Target, an HTH crp-type domain-containing protein: MRKNTLFFENQFIDFKPLLLEVGERYILEKGSIITNDIDPLYLYYVEKGIFRLSVNHIEGVSKTICFHGEGSICPYSLSRPINGKFHIDVDFFAITAITDIETIRIRPRDFYKALKNNPDLGIAMLDYVIMHSNLFMHESITLSYDSAFVKTCNIVYIYTHYLNKMGINLTQAEIGEIIGEKRLEVARSLKVLRDQGIIKTSRNCIEVLDPEALKLNCNPDFVS

Starting design, a 63-residue minibinder: GFSFDDDDDDFDWEEFFSKKSKNFLKKILFNFAQQLLFLYKNSPGISKEKVKDPLKKLASFFS

Predicted complex (target, then binder):
């Protein structure tokens, strides 16, 4: 059973030797943005660091969808040849390095060859695409219905299990951007958690005092 | 939604999703359907059964 998650990791850890054989190590600096305008376009296996995936809208509004950490591949979708060039299949995604990222970068042609020659890689990639499609379908349904409070609880859970360990601290404004809520709604939700003794906050730092109570306030599709 | 239990090997998934993808979210979901079909066609380990349910699930958003 695949869970919906905001943080992807380790889906391709067993394929690292194969990916090193067909690709090369490369470091992306914090703030780097991966778009279709890059030539050559690469797929990146993450050895260390974090990408943030956002959906960009024509009117300049951006929403964070998920994060890709160690052992994952970004972009999450398989590039296809179009008029002899390989492209990221979706032009409206933004993929940003939110840390320096140590990668194995792979040209789409070489990844495609690896895919054809390695059935287990194909299955892993299929599962990965399914996980992302489920996340997007879930986001389109549940973010319309999950309260600002539940969405804040979900991101605090992700923060304590993944982001904080990488030295990443989130402001209330950044949390709002991630979950699609105003900073004031995030502040109100954090106050509820604080008043219940579930968290304490200081200088843009969130500490979870009662992890089990936090988990009970989360959408179960995002926590396991 | 759609039923995929009959002999539907000739169903043109690409045409179906292309005709239905008229807004931003449906374009994203169409891209996922394209990815599933690409993997099915190009990975020897992927059977029709492995892509059938995910395609049905994606198609339900276009109803």

The site runs along a largely hydrophobic helical face of the target, including Leu126, Val129, Ile130, Phe136 and Met137. Beside it lie loops bearing Tyr76, Leu78, Asp89 and Phe92, and a helical patch around Tyr112 and Leu115. The binder meets this surface with its second and third helices and the loop between them. All structures here are computed, and every verdict on binding comes from a prediction about the interface, not a measurement. Each mutant is compared with the baseline, the best design so far.

## Mutant 1

What do Leu29Tyr, Gln35Met and Phe38Leu do in the binder's second helix?

They are predicted to diminish binding. In the baseline, Leu29 touches target Met137, Gln35 hydrogen-bonds to the backbone of target Leu78, and Phe38 rests on target Leu78 and Tyr112. Methionine lacks glutamine's amide, which may matter, but the mutant cannot be placed reliably.

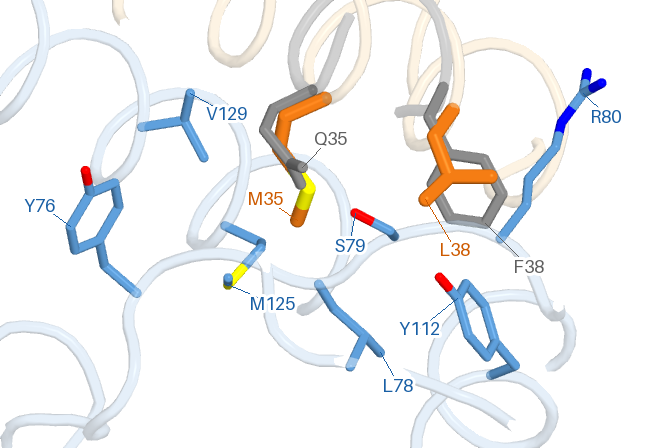
Gln35Met and Phe38Leu near target Leu78 and Tyr112, with old side chains gray, new ones orange and target residues blue. Each close-up shows one of several predicted models, with close polar atoms joined by dashes; the text follows the consensus of the predictions, so the two can differ.

## Mutant 2

How does the binder fare with Phe32Ile and Gln35Leu?

It is a far poorer predicted binder, with no dependable pose. Binder Phe32 normally sits among target Tyr76, His132, Ser133 and Phe136. Isoleucine may underfill that pocket, while a leucine side chain at 35 cannot hydrogen-bond.

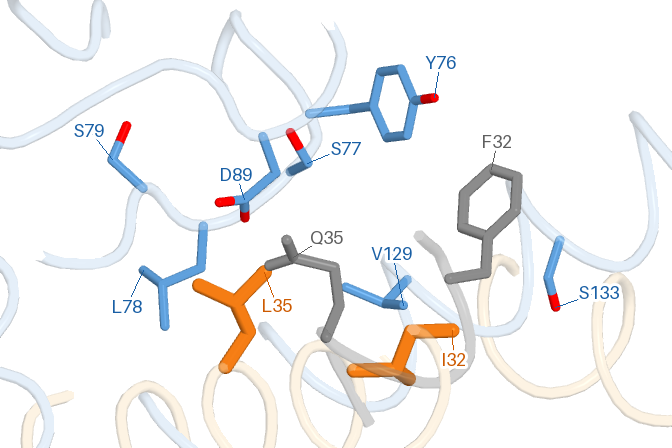
Phe32Ile and Gln35Leu, overlaid on the earlier pose, near target Tyr76, Leu78 and Ser133.

## Mutant 3

What follows from Ile28Thr, Gln35Phe and Phe61Leu?

The combination is predicted to be severely damaging. It shrinks Ile28, which lies against target Phe92, Phe93 and Phe136, and Phe61, which covers target Met137 and Ile141. It also removes the amide at 35. The new placement is uncertain, and no single edit can be blamed.

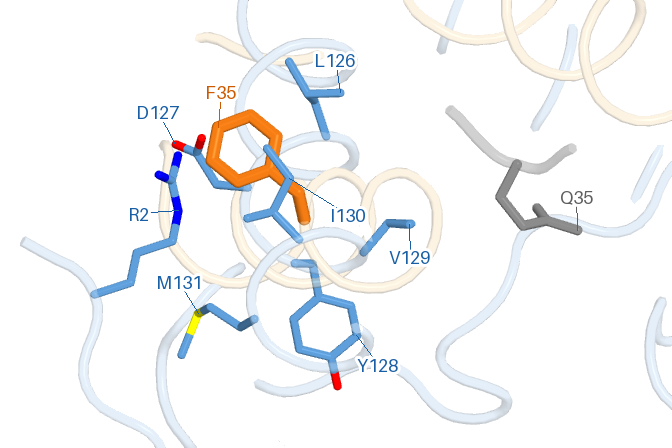
Gln35Phe, overlaid on the earlier pose, with target Leu126, Val129 and Ile130.

## Mutant 4

What about adding neighboring rings through Gln35Tyr and Leu36Phe?

This mutant is predicted to bind far worse. Both original residues touch target Val129, where rings may be too bulky, though no reliable pose confirms it. Every mutant so far replaces Gln35, suggesting that this glutamine matters.

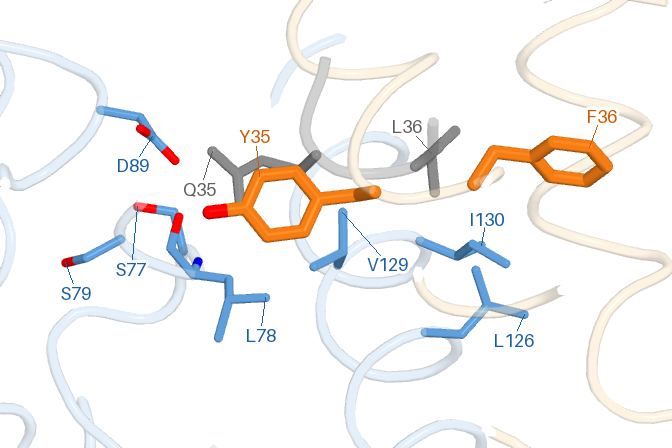
Gln35Tyr and Leu36Phe, overlaid on the earlier pose, near target Leu78 and Val129.

## Mutant 5

How do Asn31Ser and Leu36Ile affect the design?

They are predicted to boost binding, and both enter the baseline. Ile36 keeps target Val129 and adds Leu126, which binder Val51 now reaches too. Position 31 only grazes the target before and after, so better hydrophobic packing is the likelier explanation.

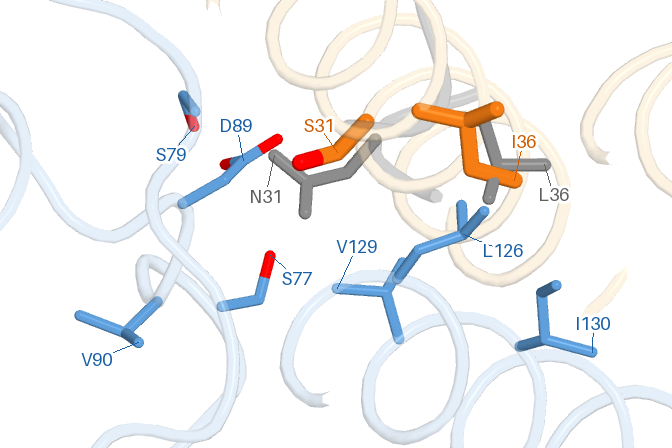
Leu36Ile and Asn31Ser near target Asp89, Leu126 and Val129.

## Mutant 6

What happens with Phe16Tyr, Gln35Met, Gly45Pro and Phe61Tyr?

The result is a much poorer predicted binder that cannot be positioned with confidence. The original phenylalanines at 16 and 61 touch target His57 and Met137, respectively. Losing the Gln35 amide is again a suspect, although proline could also distort the binder's loop.

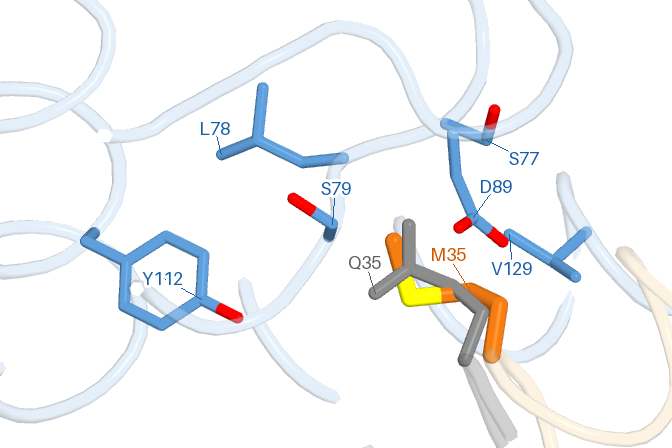
Gln35Met near target Ser77, Leu78 and Val129.

## Mutant 7

Where do Phe4Leu, Phe24Glu and Pro44Trp leave the binder?

It is predicted to bind worse. Trp44 keeps target Pro119 and hydrogen-bonds to the backbone of Lys116, but Glu24 gives up the packing on target Val55 and Phe92. Binder Phe38 also loses target Pro81, while position 4 remains unengaged. The lost hydrophobic contact plausibly outweighs the new bond.

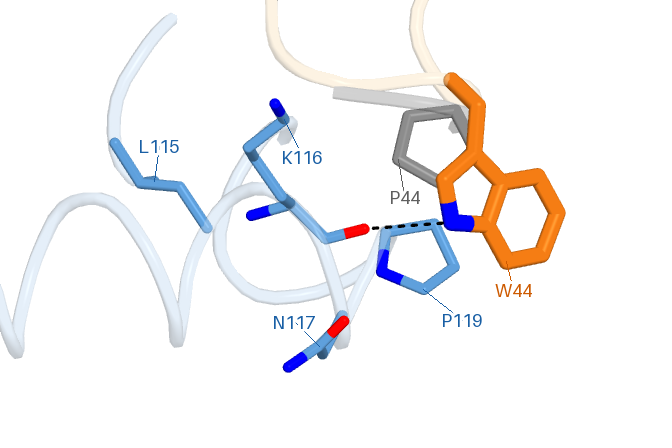
Pro44Trp near target Lys116 and Pro119.

## Mutant 8

What is the effect of Phe2Arg and Phe4Val near the binder's N-terminus?

They are predicted to be tolerated, and the baseline stays. Neither position contacts the target consistently before or after, which probably explains the lack of change.

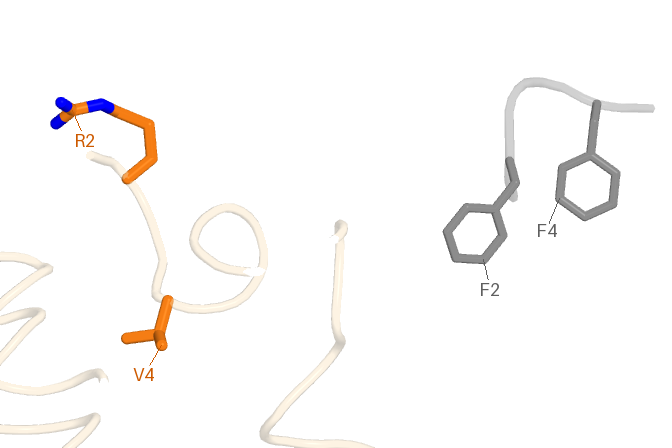
Phe2Arg and Phe4Val, with the old binder overlaid on the new pose and no target residue close enough to draw.

## Mutant 9

How do Phe16Tyr, Ser43Leu and Phe61Tyr perform together?

They make a better predicted binder, which becomes the baseline. Ser43 only brushes the target, whereas Leu43 settles against target Leu115 and Lys116, plausibly anchoring the loop. Tyr61 keeps target Met137, and Tyr16 leaves target His57. The pose shifts, bringing binder Ile36 onto target Ile130 but parting binder Leu39 from target Leu115, among other changes. Both tyrosines also appear in mutant 6, pointing suspicion there toward Gln35Met or Gly45Pro.

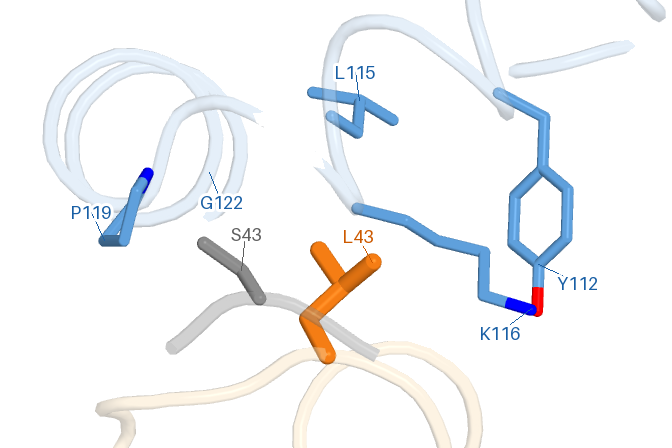
Ser43Leu near target Leu115 and Lys116.

## Mutant 10

What comes of Phe4Gln and Glu14Gln?

Predicted binding is about the same, so neither is kept. Position 4 stays unengaged. In a shifted pose, Gln14 touches target Leu143 and hydrogen-bonds to its backbone, a peripheral contact that brings no evident gain.

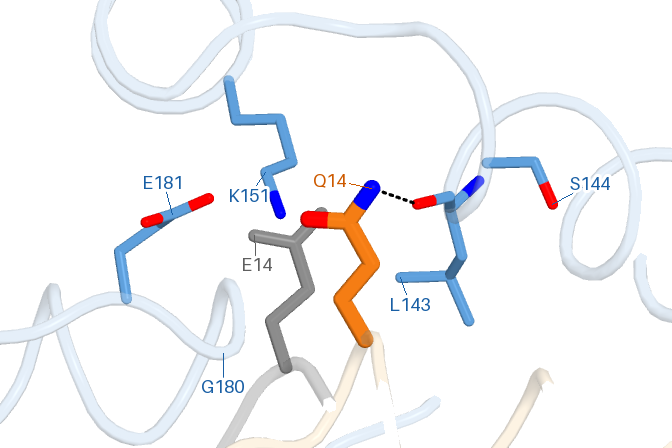
Glu14Gln near target Leu143 and Ser144.

## Mutant 11

How does the design respond to Phe32Ile and Leu43Val?

These edits are predicted to diminish binding. Ile32 retains target Ser133 and Phe136 but loses Tyr76, Val129 and His132. Val43 keeps target Leu115 and trades Lys116 for Gly122 as the pose shifts. The smaller side chains seem to fill their sites less well, although neither edit is isolated.

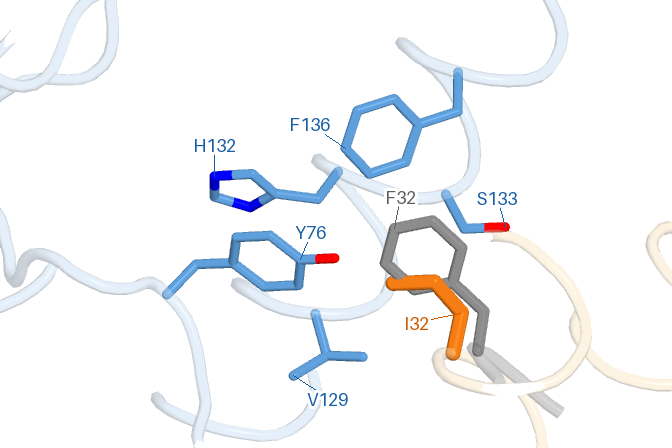
Phe32Ile among target Tyr76, His132, Ser133 and Phe136.

## Mutant 12

What if Phe32Tyr is combined with the reversions Tyr16Phe and Leu43Ser?

The set is predicted to be damaging. Tyr32 keeps most of the pocket and hydrogen-bonds to target Tyr76, but Ser43 surrenders the packing on target Leu115 and Lys116. The pose moves, and binder Ile36 loses target Ile130. Removing the loop's leucine is a plausible cause.

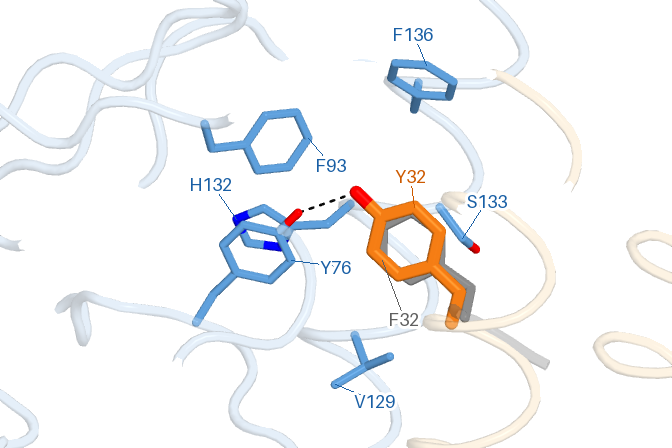
Phe32Tyr among target Tyr76, His132 and Phe136.

## Mutant 13

What do Trp13Tyr and Leu25Ala bring?

They are predicted to be roughly neutral, leaving the baseline in place. Ala25 scarcely reaches target Ser140, against which leucine rests, while in a shifted pose Tyr13 meets target Lys182 and binder Lys27 and Ile28 meet target Phe92. These changes may cancel or may each matter little.

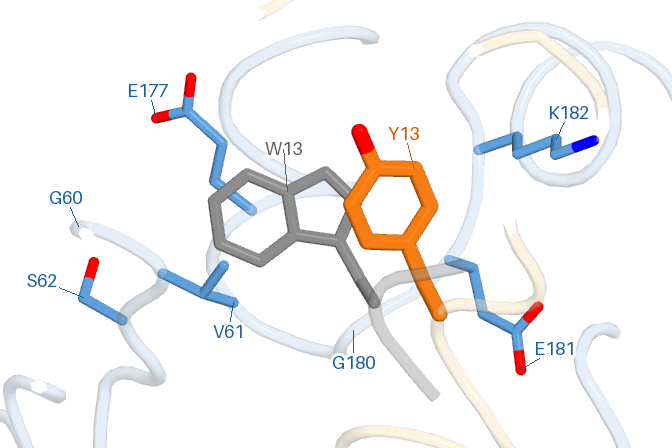
Trp13Tyr near target Val61 and Lys182.

## Mutant 14

How do Asn23Thr, Leu25Asp, Gln34Arg and Leu58Ile turn out?

They are predicted to be advantageous, and all are carried forward. Unlike the unengaged Gln34, Arg34 forms a salt bridge with target Asp89, despite lying against the like-charged target Arg80. As the pose shifts, position 25 moves from target Ser140 to Phe136, and Ile58 keeps target Met137 but loses Ser133. Binder Tyr61 slips off Met137, and position 23 stays free. The salt bridge may drive the gain, but its share is unknown.

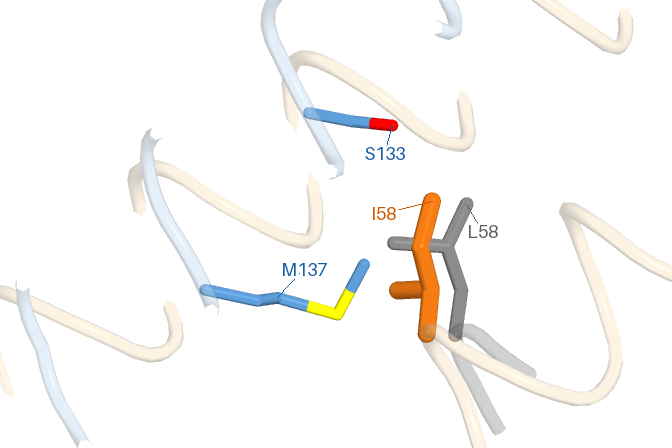
Leu58Ile near target Ser133 and Met137.

## Mutant 15

What results from Phe24Leu and Pro54Ala?

The mutant is predicted to bind better and becomes the baseline. Leu24 keeps target Phe92 while losing Val55 and His57, and Ala54 stays on target Ile130. Binder Tyr61 regains target Met137, though binder Lys57 loses its hydrogen bond to target Asn134. These contacts do not clearly explain the gain; replacing proline may steady the third helix.

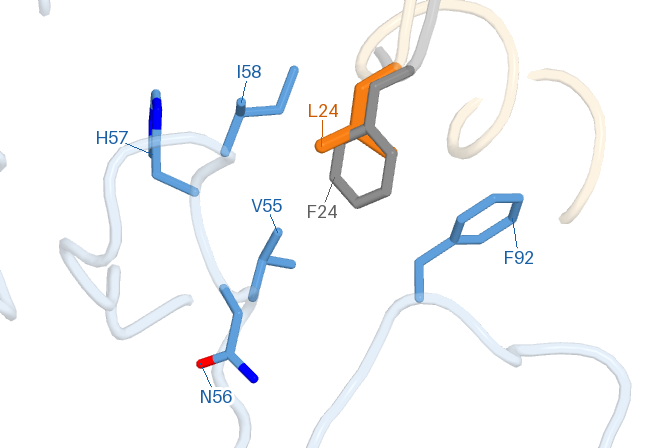
Phe24Leu near target Val55, His57 and Phe92.

## Mutant 16

How do Ile28Lys and Phe32Tyr compare with the baseline?

They give a poorer predicted binder. Lys28 retains target Phe92, Phe93 and Phe136 and adds Val55, while Tyr32 again hydrogen-bonds to target Tyr76. Contacts alone do not explain the drop, but burying a charge among aromatic rings is probably costly.

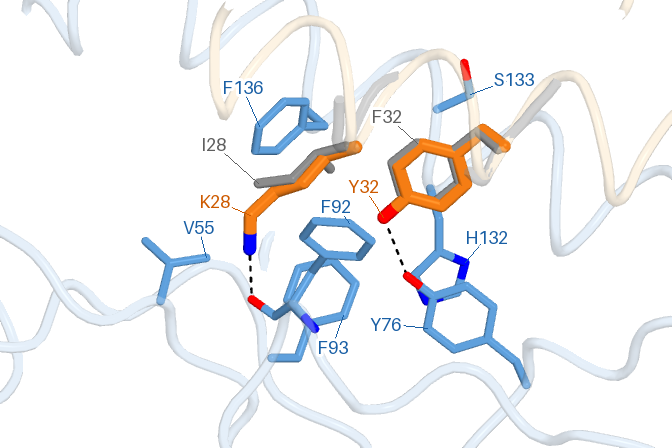
Phe32Tyr and Ile28Lys near target Tyr76, Phe92, Phe93 and Phe136.

## Mutant 17

What is the outcome of Ile46Asn and Tyr61Val?

The pair is predicted to diminish binding. Asn46 still meets target Ile123 and Leu126, but its polar amide likely suits them less well. Val61 keeps target Met137 and Ile141 but loses Ser140. Among other rearrangements, binder Asn42 loses its hydrogen bond to target Tyr112. Either edit could be responsible.

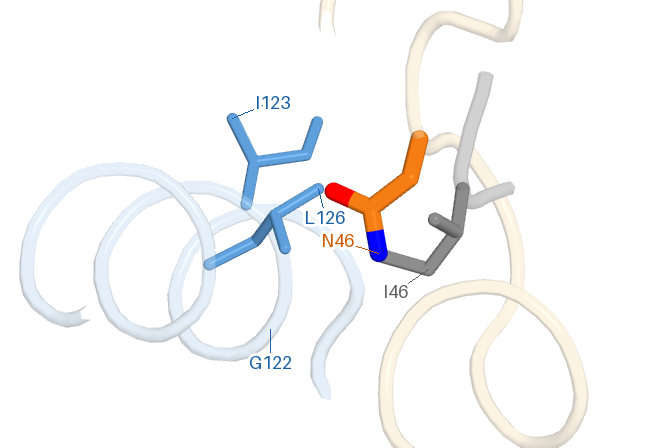
Ile46Asn near target Gly122, Ile123 and Leu126.

## Mutant 18

What happens with Asp25Glu, Ser31Gln and Phe32Tyr?

They are predicted to be tolerated, and the baseline is unchanged. Glu25 stays on target Phe136, Gln31 hydrogen-bonds to the backbone of target Asp89, and Tyr32 bonds to target Tyr76. The new bonds may only repay the cost of shedding water. Tyrosine seems acceptable at 32, suggesting that its companion edits account for the declines in mutants 12 and 16.

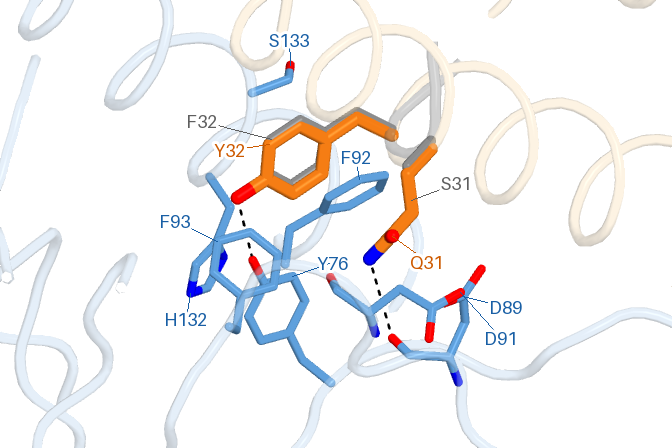
Phe32Tyr and Ser31Gln near target Tyr76 and Asp89.

## The resulting design

The best design overall is mutant 15: GFSFDDDDDDFDWEEYFSKKSKTLDKKILFSFARQILFLYKNLPGISKEKVKDALKKIASYFS

It combines the edits of mutants 5, 9, 14 and 15, has a confidently modelled interface, and is predicted to bind far better than the starting design.

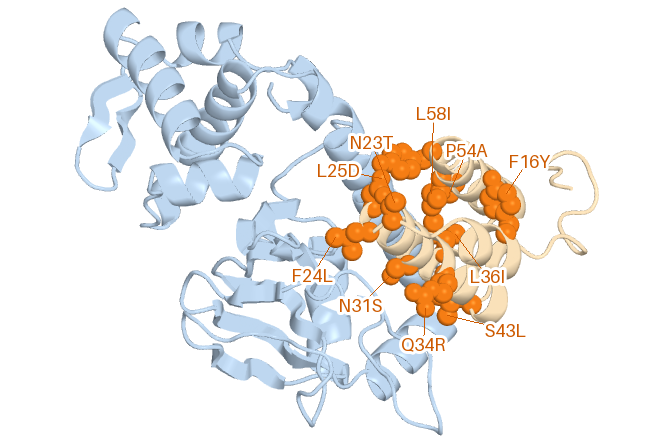
The whole final complex, with the target pale blue, the binder pale orange and side chains that differ from the start as orange spheres.

Because the edits come in groups, preferences at single positions are inferences. The predictions favor a hydrophobic binder face: an aromatic ring at 32 between target Tyr76 and Phe136, nonpolar residues at 24 and 28 by target Phe92, and isoleucine at 36 against target Leu126 and Val129. They also favor leucine at 43 on target Leu115, isoleucine at 46 by target Ile123, and a large aromatic residue at 61 over target Met137. Around that face, they support glutamine at 35 beside the target's Ser77 and Leu78, arginine at 34 near target Asp89, and helix-friendly alanine at 54.

They disfavor replacing binder Gln35, placing charges at 24 or 28, and shrinking 32 or 43. Extra hydrogen bonds and contacts from the binder's first helix offer little predicted benefit, so hydrophobic packing should not be traded for them.